The site on the Holliday junction resolvase RecU from Hungatella poses a mixed chemical problem. It is largely helical, with hydrophobic side chains lying among amides, hydroxyls and charges of both signs. A binder has to cover the greasy parts without leaving the polar groups unpartnered.

The target sequence is: MVSNKTAGSRFEKEFAGILADHWFWVHLFQENKNGQPCDVIAMKNGRAYLIDCKDCQSEIFPLSRIEENQINAMILFSMMGNAPGMFAIRFPDRKIYLLQYTKLQELQEAGFKRINETVCRTQGIPLEQWLEWSDRDAGDNRE

The starting binder, a nanobody of 113 residues, is: EVQLVESGGGVVQPGGSLRLSCVASRITFSYDNMAWYRQTPGNQRDWLATIIYEGETLYADSVKGRFTVSRDNAKNTVYLQMNSLRPEDTALYYCRDNWGLYWGQGTLVTVSS

Predicted starting complex, target first:
Amino acid sequence: MVSNKTAGSRFEKEFAGILADHWFWVHLFQENKNGQPCDVIAMKNGRAYLIDCKDCQSEIFPLSRIEENQINAMILFSMMGNAPGMFAIRFPDRKIYLLQYTKLQELQEAGFKRINETVCRTQGIPLEQWLEWSDRDAGDNRE
Amino acid sequence: EVQLVESGGGVVQPGGSLRLSCVASRITFSYDNMAWYRQTPGNQRDWLATIIYEGETLYADSVKGRFTVSRDNAKNTVYLQMNSLRPEDTALYYCRDNWGLYWGQGTLVTVSS
């Protein structure tokens, strides 16, 4: 059985490739002794995105897989004026969803301990839609 | 810019019903997930319900079965139907673009005997 760490590393490379194909500047952090906030930093249209990748081997993603270190890094990133950090979650059907860390905290406060694709679709955004949205000017040009 | 305007709040007795509305100023409302929140004094805003463009919904356990979110994409409007209201539902109710940073001004709901 492939470990979650090994599976996550492969997904990280695939995800970074998808973003690069859509004209993001992308850097994939590699494991090192100094610790890294998340897996991917990406930039496009003057905006930076801090993203942690979670490859889910089942139809259900347990929220316990969200690490306090990752949340703390995302909070600091957001305090610097950036969009909230996000989790990219891939399910076995290969669909990928982006959820802001703030949405995951809201779900935890509402009593969720695990989530599925329906929750990810309602509380986050499918990657394809996010890529389309990222190709537009944000803010006043969201017509 | 996106502007969100909530309405429909008011005073109602326990067990009563109210229907809140949230009108968005821009056509892009149709592509965004919209959510309802509420806030009582001294507390953070609590998420209640979300509806996506295609109509799929998700509810917090505290309101499931009593509240129903719906949308009319042609009118750029999201609704919250609140039934079986209780005094603890007294709060300022907000709608929000689920992905964006915009909040409405809020509409006050008071449930008192």
């Amino acid at each position: 059985m492939v470990s979650n760490k090994t599976a996550g590393s492969r997904f990280e490379k695939e995800f970074a490739g998808i973003l690069a194909d859509h004209w993001f500047w992308v850097h994939l952090f590699q494991e090192n002794k100094n610790g890294q906030p998340c897996d991917v930093i990406a930039m496009k249209n003057g905006r930076a995105y801090l993203i942690d990748c979670k490859d889910c081997q089942s139809e259900i993603f347990p929220l316990s897989r969200i690490e306090e270190n990752q949340i703390n890094a995302m909070i600091l990133f957001s305090m610097m004026g950036n969009a909230p950090g996000m989790f990219a979650i891939r399910f076995p059907d290969r669909k990928i969803y982006l959820l802001q860390y703030t949405k995951l905290q809201e779900l935890q406060e509402a009593g969720f301990k695990r989530i599925n694709e329906t929750v990810c679709r309602t509380q986050g955004i499918p990657l394809e839609q996010w890529l389309e949205w990222s190709d537009r000017d944000a803010g006043d040009n969201r017509e | 810019e996106v502007q969100l305007v909530e309405s429909g709040g008011g005073v109602v007795q326990p067990g009563g019903s109210l229907r809140l509305s949230c009108v968005a100023s821009r056509i892009t409302f149709s592509y965004d997930n919209m959510a309802w929140y509420r806030q009582t004094p001294g507390n953070q805003r609590d998420w209640l319900a979300t509806i996506i463009y295609e109509g799929e919904t998700l509810y917090a356990d505290s309101v499931k079965g009593r509240f129903t979110v719906s949308r009319d994409n042609a009118k750029n409007t999201v609704y919250l139907q609140m039934n079986s209201l209780r005094p603890e539902d007294t709060a300022l109710y907000y709608c929000r673009d689920n992905w964006g940073l915009y909040w409405g001004q809020g509409t006050l709901v008071t449930v008192s005997s």

Numbering runs sequentially along each chain, not by an antibody scheme. Every structure and binding effect described here is computed, not measured.

At the start, the binder's W99 in CDR3 lies among the target's M86, L98, I125, W130 and W133, while its CDR2 covers the target's helix from T118 to Q123. Each candidate adds binder mutations to the baseline, the best design so far.

The first candidate makes I52->T and Y53->R in CDR2, where I52 rests against the target's R121 and T122 and Y53 has no lasting contact. It forms a stronger predicted interaction than the start and becomes the baseline. T52 keeps only T122, while R53 lies along the target's Q129 and forms a salt bridge with E132. The pose shifts, bringing the binder's Y31 to the target's Q129 and R136 and drawing its W47 and L58 away from the target's F112. The new charge pair plausibly helps, though its effect is not isolated.

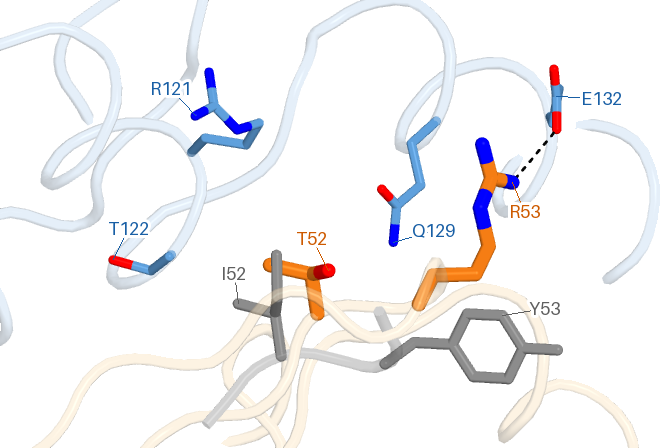
I52->T and Y53->R near the target's R121, T122, Q129 and E132, with old side chains gray, new ones orange and target residues blue. The close-ups each come from a single predicted structure, whose polar contacts are dashed; some don't hold up in repeat predictions, and the text doesn't count them.

Next come S30->G in CDR1 and W99->N. S30 makes no regular contact, whereas W99 presses against the target's M86, W130 and W133. The computed consequence for complex formation is a gain, and both are kept. G30 stays free, and N99 only grazes the target's Q100 and I125. The binder's R96 is no longer close to the target's K103, which may ease repulsion, but the contacts do not really explain a gain after so much packing is lost.

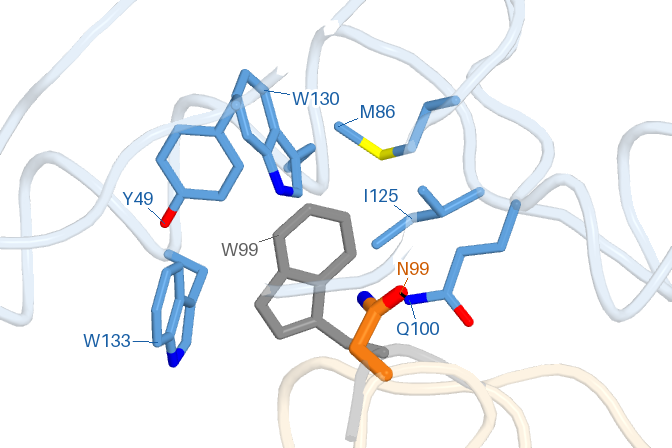
W99->N beside the target's M86, Q100, I125, W130 and W133.

E56->R in CDR2 comes with N98->Q in CDR3. E56 forms a salt bridge with the target's R121, and N98 hydrogen-bonds to its K103 and T122 backbone. The pair seems to hurt predicted binding badly and is dropped. No reliable pose emerges. Arginine facing arginine would turn attraction into repulsion, and the longer glutamine may overshoot its partners.

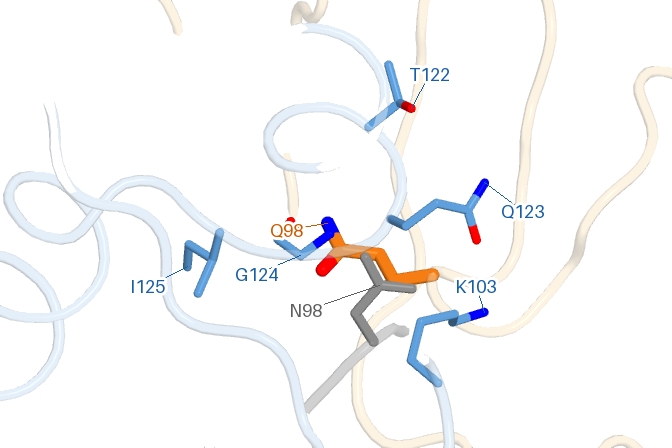
N98->Q near the target's K103 and T122 to I125.

The following candidate combines Y31->E, E54->D and N99->W. Y31 lies against the target's E132, W133 and R136, E54 skims Q129, and N99 has only its light contacts. Together they make modelled binding stronger and enter the baseline. E31 keeps a backbone hydrogen bond to the target's Q129 and forms a salt bridge with R136, despite the nearby negative E132. D54 is free, and W99 refills the hydrophobic patch. The charge pair and the buried ring are both likely contributors.

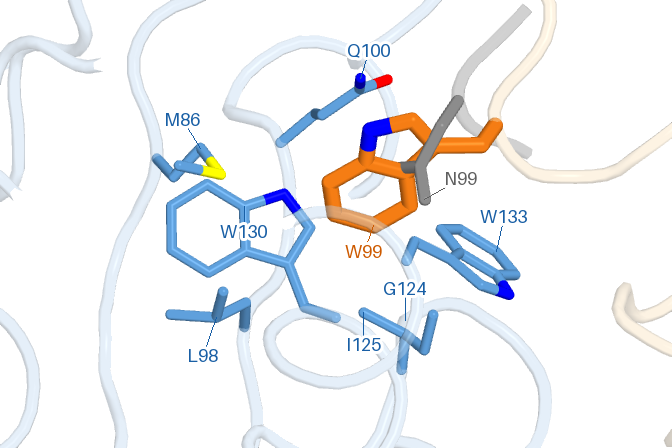
N99->W among the target's M86, L98, I125, W130 and W133.

E31->D and L58->F alter the partner of the target's R136 and a CDR2 leucine lying on its V119, T122 and Q123. Carrying them, the binder has a far weaker predicted interaction, and the baseline stands. The model cannot place this candidate with confidence. Aspartate may fall short of the arginine, or phenylalanine may be too bulky against the helix.

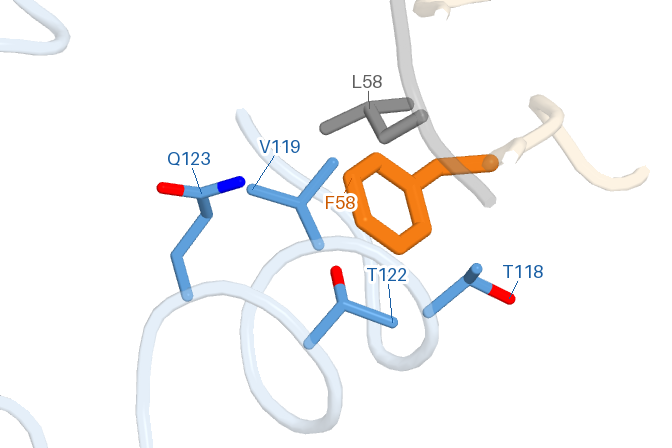
L58->F beside the target's T118, V119, T122 and Q123.

E31->W and R53->H replace the residues that pair with the target's R136 and E132, both also bonded to Q129. The prediction is a large loss, so neither is kept. W31 merely leans on Q129, and H53 has no persistent partner. Losing both salt bridges is the likely cost: these mostly neutral rings offer the charged surface little in return.

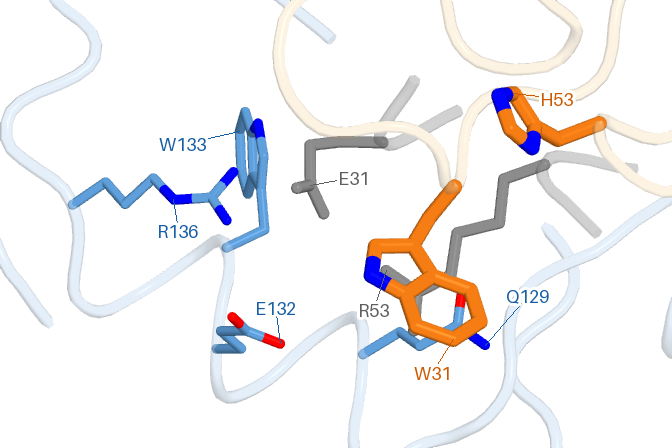
E31->W and R53->H near the target's Q129, E132, W133 and R136.

R53->Y and E56->M change the CDR2 residues that bridge to the target's E132 and R121; E56 also hydrogen-bonds to T118. They appear very damaging to predicted binding and are set aside. The pose is uncertain. Tyrosine at 53 was tolerated in the starting design, so losing the acid at 56, or both charges at once, is the likelier cause.

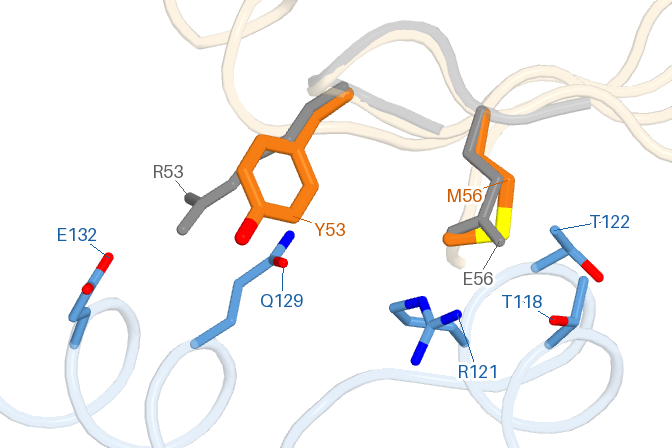
R53->Y and E56->M laid onto the earlier pose, near the target's T118, R121, T122, Q129 and E132.

Another candidate joins N33->S in CDR1 to E56->W. N33 hydrogen-bonds to the target's backbone at R121, T122 and G124, and E56 holds T118 and R121. The mutations make computed binding much weaker and are discarded. No dependable complex results. Serine probably cannot span the same backbone groups, and tryptophan has no charge to offer the arginine.

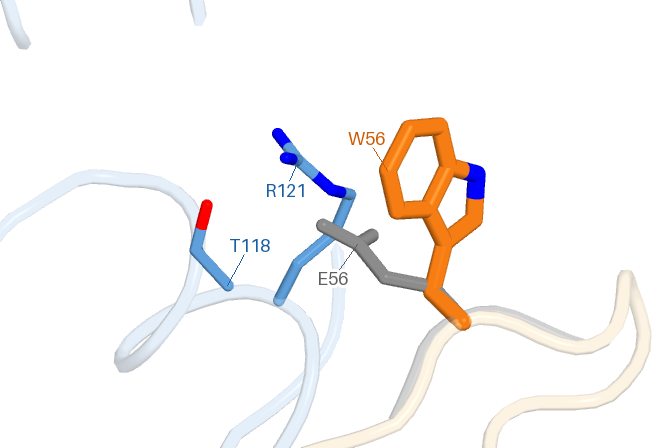
E56->W laid onto the earlier pose, beside the target's T118 and R121.

D32->L changes a CDR1 residue touching the target's W133, and L101->K a CDR3 residue with no regular partner. With both, the predicted interaction is stronger, and this becomes the baseline. L32 just brushes the target's R142, and K101 stays free. The binder's W99 gains a backbone hydrogen bond to the target's Q100, but its N33 loosens from the target's backbone. These contacts offer no clear explanation.

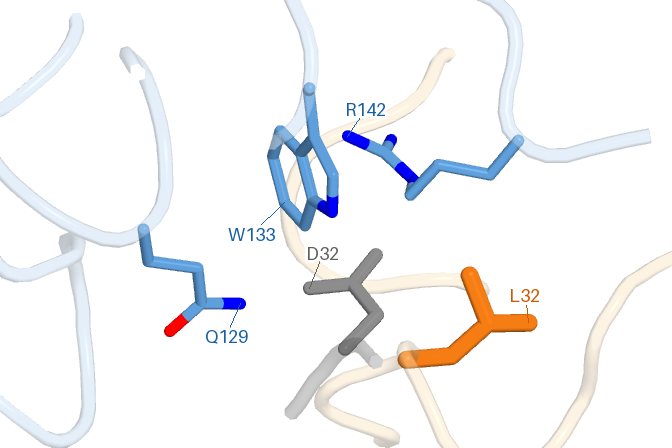
D32->L near the target's Q129, W133 and R142.

N33->E, T50->I and R53->Y come together. N33 now only skims the target around G124, T50 in CDR2 hydrogen-bonds to its Q123, and R53 pairs with its E132. The modelled result is a severe loss, leaving the baseline unchanged. No trustworthy pose is found. An acid near backbone carbonyls, a missing hydroxyl and a missing salt bridge could each be responsible.

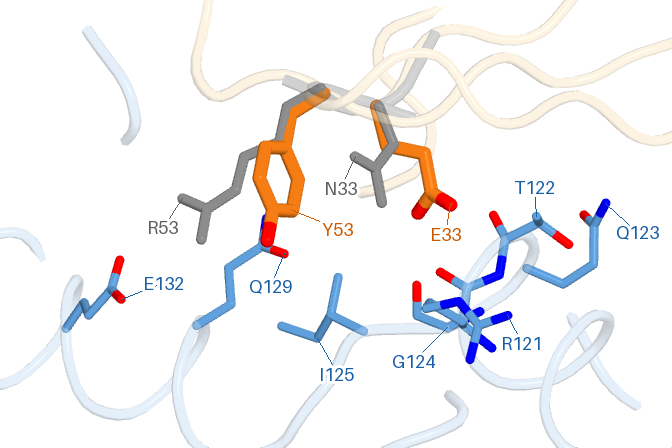
N33->E and R53->Y laid onto the earlier pose, near the target's R121 to I125, Q129 and E132.

E56->D shortens the partner of the target's R121, which also touches T122, and G100->F enlarges a CDR3 residue that grazes its R142. This combination seems to harm predicted binding greatly and is not adopted. D56 keeps the salt bridge but leaves T122, F100 meets the target's W133, and the binder's R53 loses its bridge to E132. Charge alone may not suffice at 56, or the CDR3 loop may need its flexible glycine.

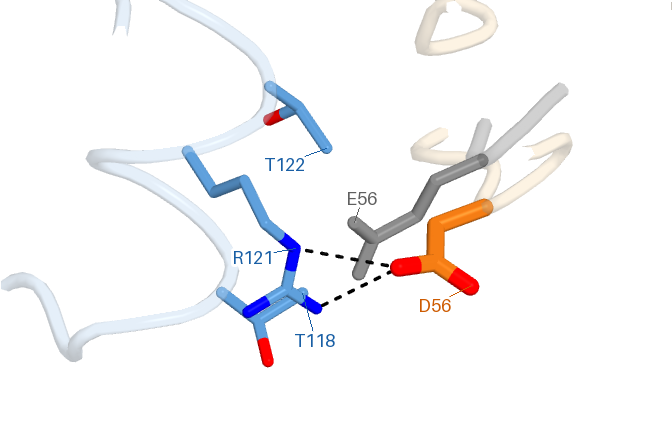
E56->D beside the target's T118, R121 and T122.

N33->Q and W99->Y change the lightly engaged asparagine and the ring in the hydrophobic patch. They make expected binding much weaker, and both are dropped. Q33 hydrogen-bonds to the target's backbone at T122 and G124, and Y99 to that of I125, but the ring no longer reaches M86, L98 or W130. Polar bonds may not repay that lost burial. Since asparagine was tolerated at 99, however, Q33 may be as much to blame.

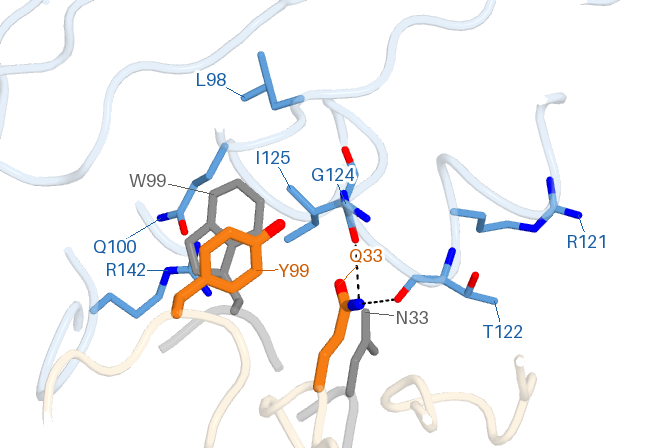
W99->Y and N33->Q near the target's L98, Q100, R121, T122, G124 and I125.

I27->F affects a CDR1 residue away from the target, and T57->S a CDR2 residue that skims its T122. The predicted interaction roughly matches that of the baseline, which is retained. F27 makes no contact and S57 skims the same threonine, as might be expected at peripheral positions.

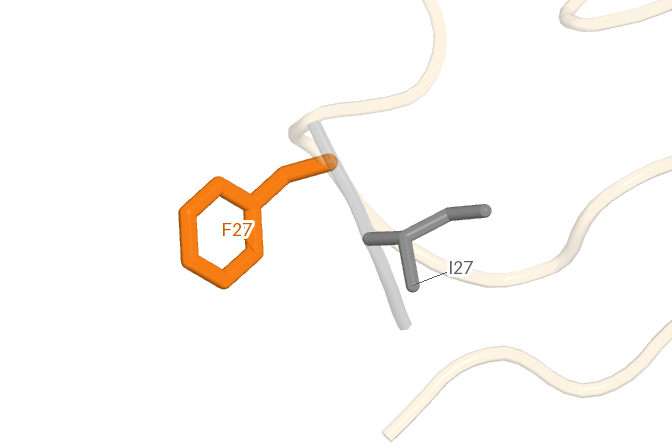
I27->F with the old binder laid onto the new pose and no target residue close enough to draw.

T50->Y and E56->Q replace the residues bonded to the target's Q123 and R121, both also lying on T122. The computed effect is a large loss, and the baseline holds. The binder has no well-defined placement. Tyrosine probably crowds the helix, while glutamine keeps glutamate's shape but lacks its charge.

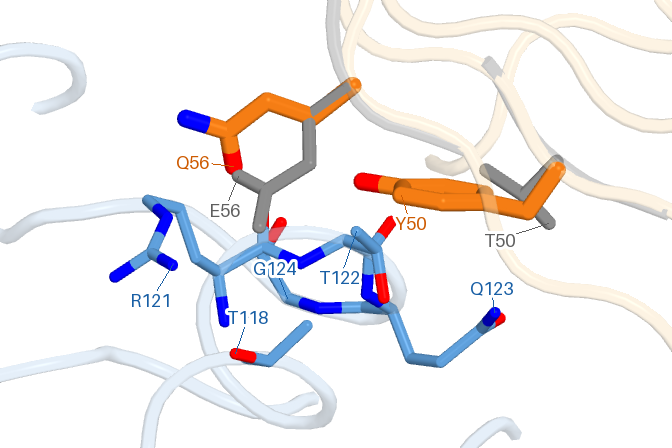
T50->Y and E56->Q laid onto the earlier pose, near the target's T118 and R121 to G124.

I27->L is paired with T52->N; I27 is unengaged, and T52 rests on the target's T122. They seem to help predicted binding and are carried forward. L27 stays free, while N52 adds a hydrogen bond to T122. The binder's N33 regains its bonds to the target's backbone and its E31 bonds to W133, although its R53 loses the bridge to E132. The richer hydrogen-bond network is a plausible source of the gain.

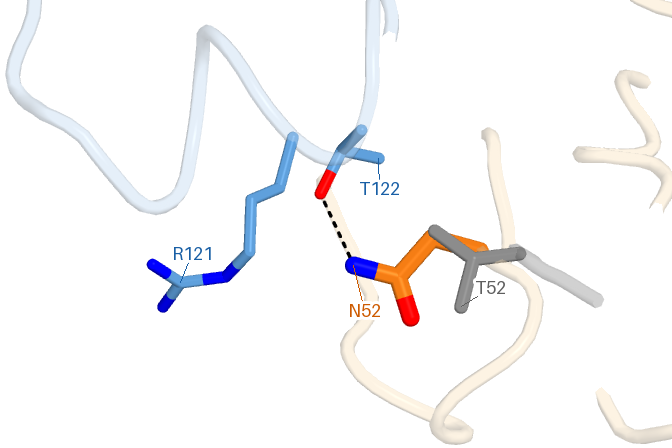
T52->N beside the target's R121 and T122.

N33->P and N98->D replace asparagines that both hydrogen-bond to the target's backbone around T122. They make modelled binding far weaker and are rejected. P33 makes only glancing contact. D98 gains a salt bridge to the target's K103 but loses those backbone bonds, and the binder's E31 and R53 lose their hydrogen bonds to Q129. Neither new side chain can donate to a carbonyl, a loss the added charge pair apparently cannot offset.

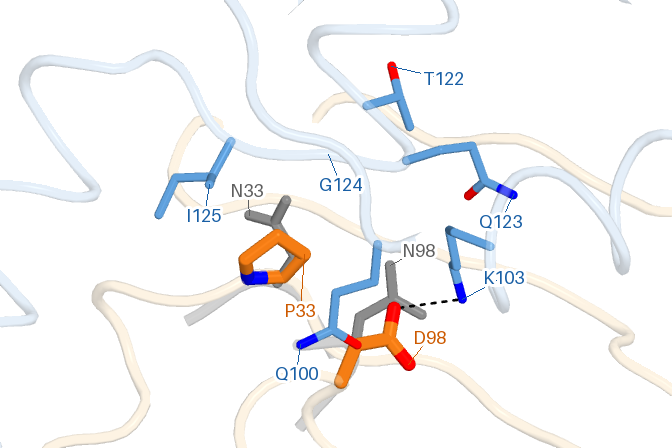
N98->D and N33->P near the target's Q100, K103 and T122 to I125, with the old binder laid onto the new pose.

The best design overall is the baseline set by I27->L and T52->N. It is predicted to bind far better than the start, with a confidently modelled interface. Its sequence is: EVQLVESGGGVVQPGGSLRLSCVASRLTFGELNMAWYRQTPGNQRDWLATINRDGETLYADSVKGRFTVSRDNAKNTVYLQMNSLRPEDTALYYCRDNWGKYWGQGTLVTVSS

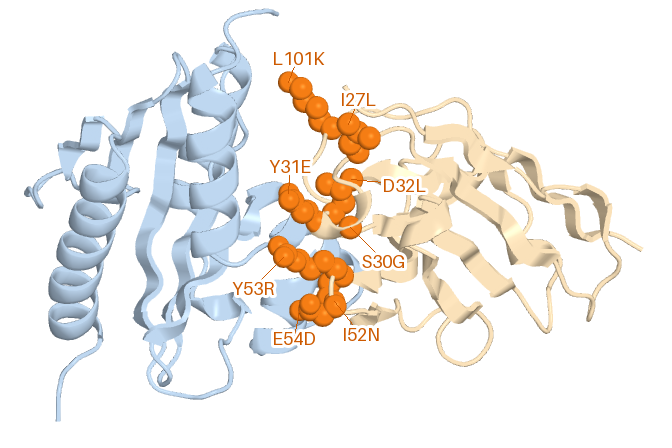
The final complex, with the target pale blue, the binder pale orange and side chains that differ from the start as orange spheres.

The predictions favor a polar grip on the target's R121 to G124, with hydrophobic contacts on either side. Asparagines at binder positions 33 and 98 bond to that backbone, while N52 and the small T50 engage the target's T122 and Q123. Glutamates at binder positions 56 and 31 answer the target's R121 and R136, and the binder's R53 holds Q129, though its bridge to E132 appears dispensable. The binder's W47 and L58 cover the area around the target's F112. Its W99 fills the patch around the target's M86, L98, W130 and W133, although one improved candidate does without it.

The predictions disfavor replacing the binder's E56 or N33, since every candidate that does so fares much worse. They also argue against bulk at 50 or 58, a changed amide at 98, and giving up E31 or R53. Mutations always came in groups, so these preferences are inferences, best supported where the same position recurs.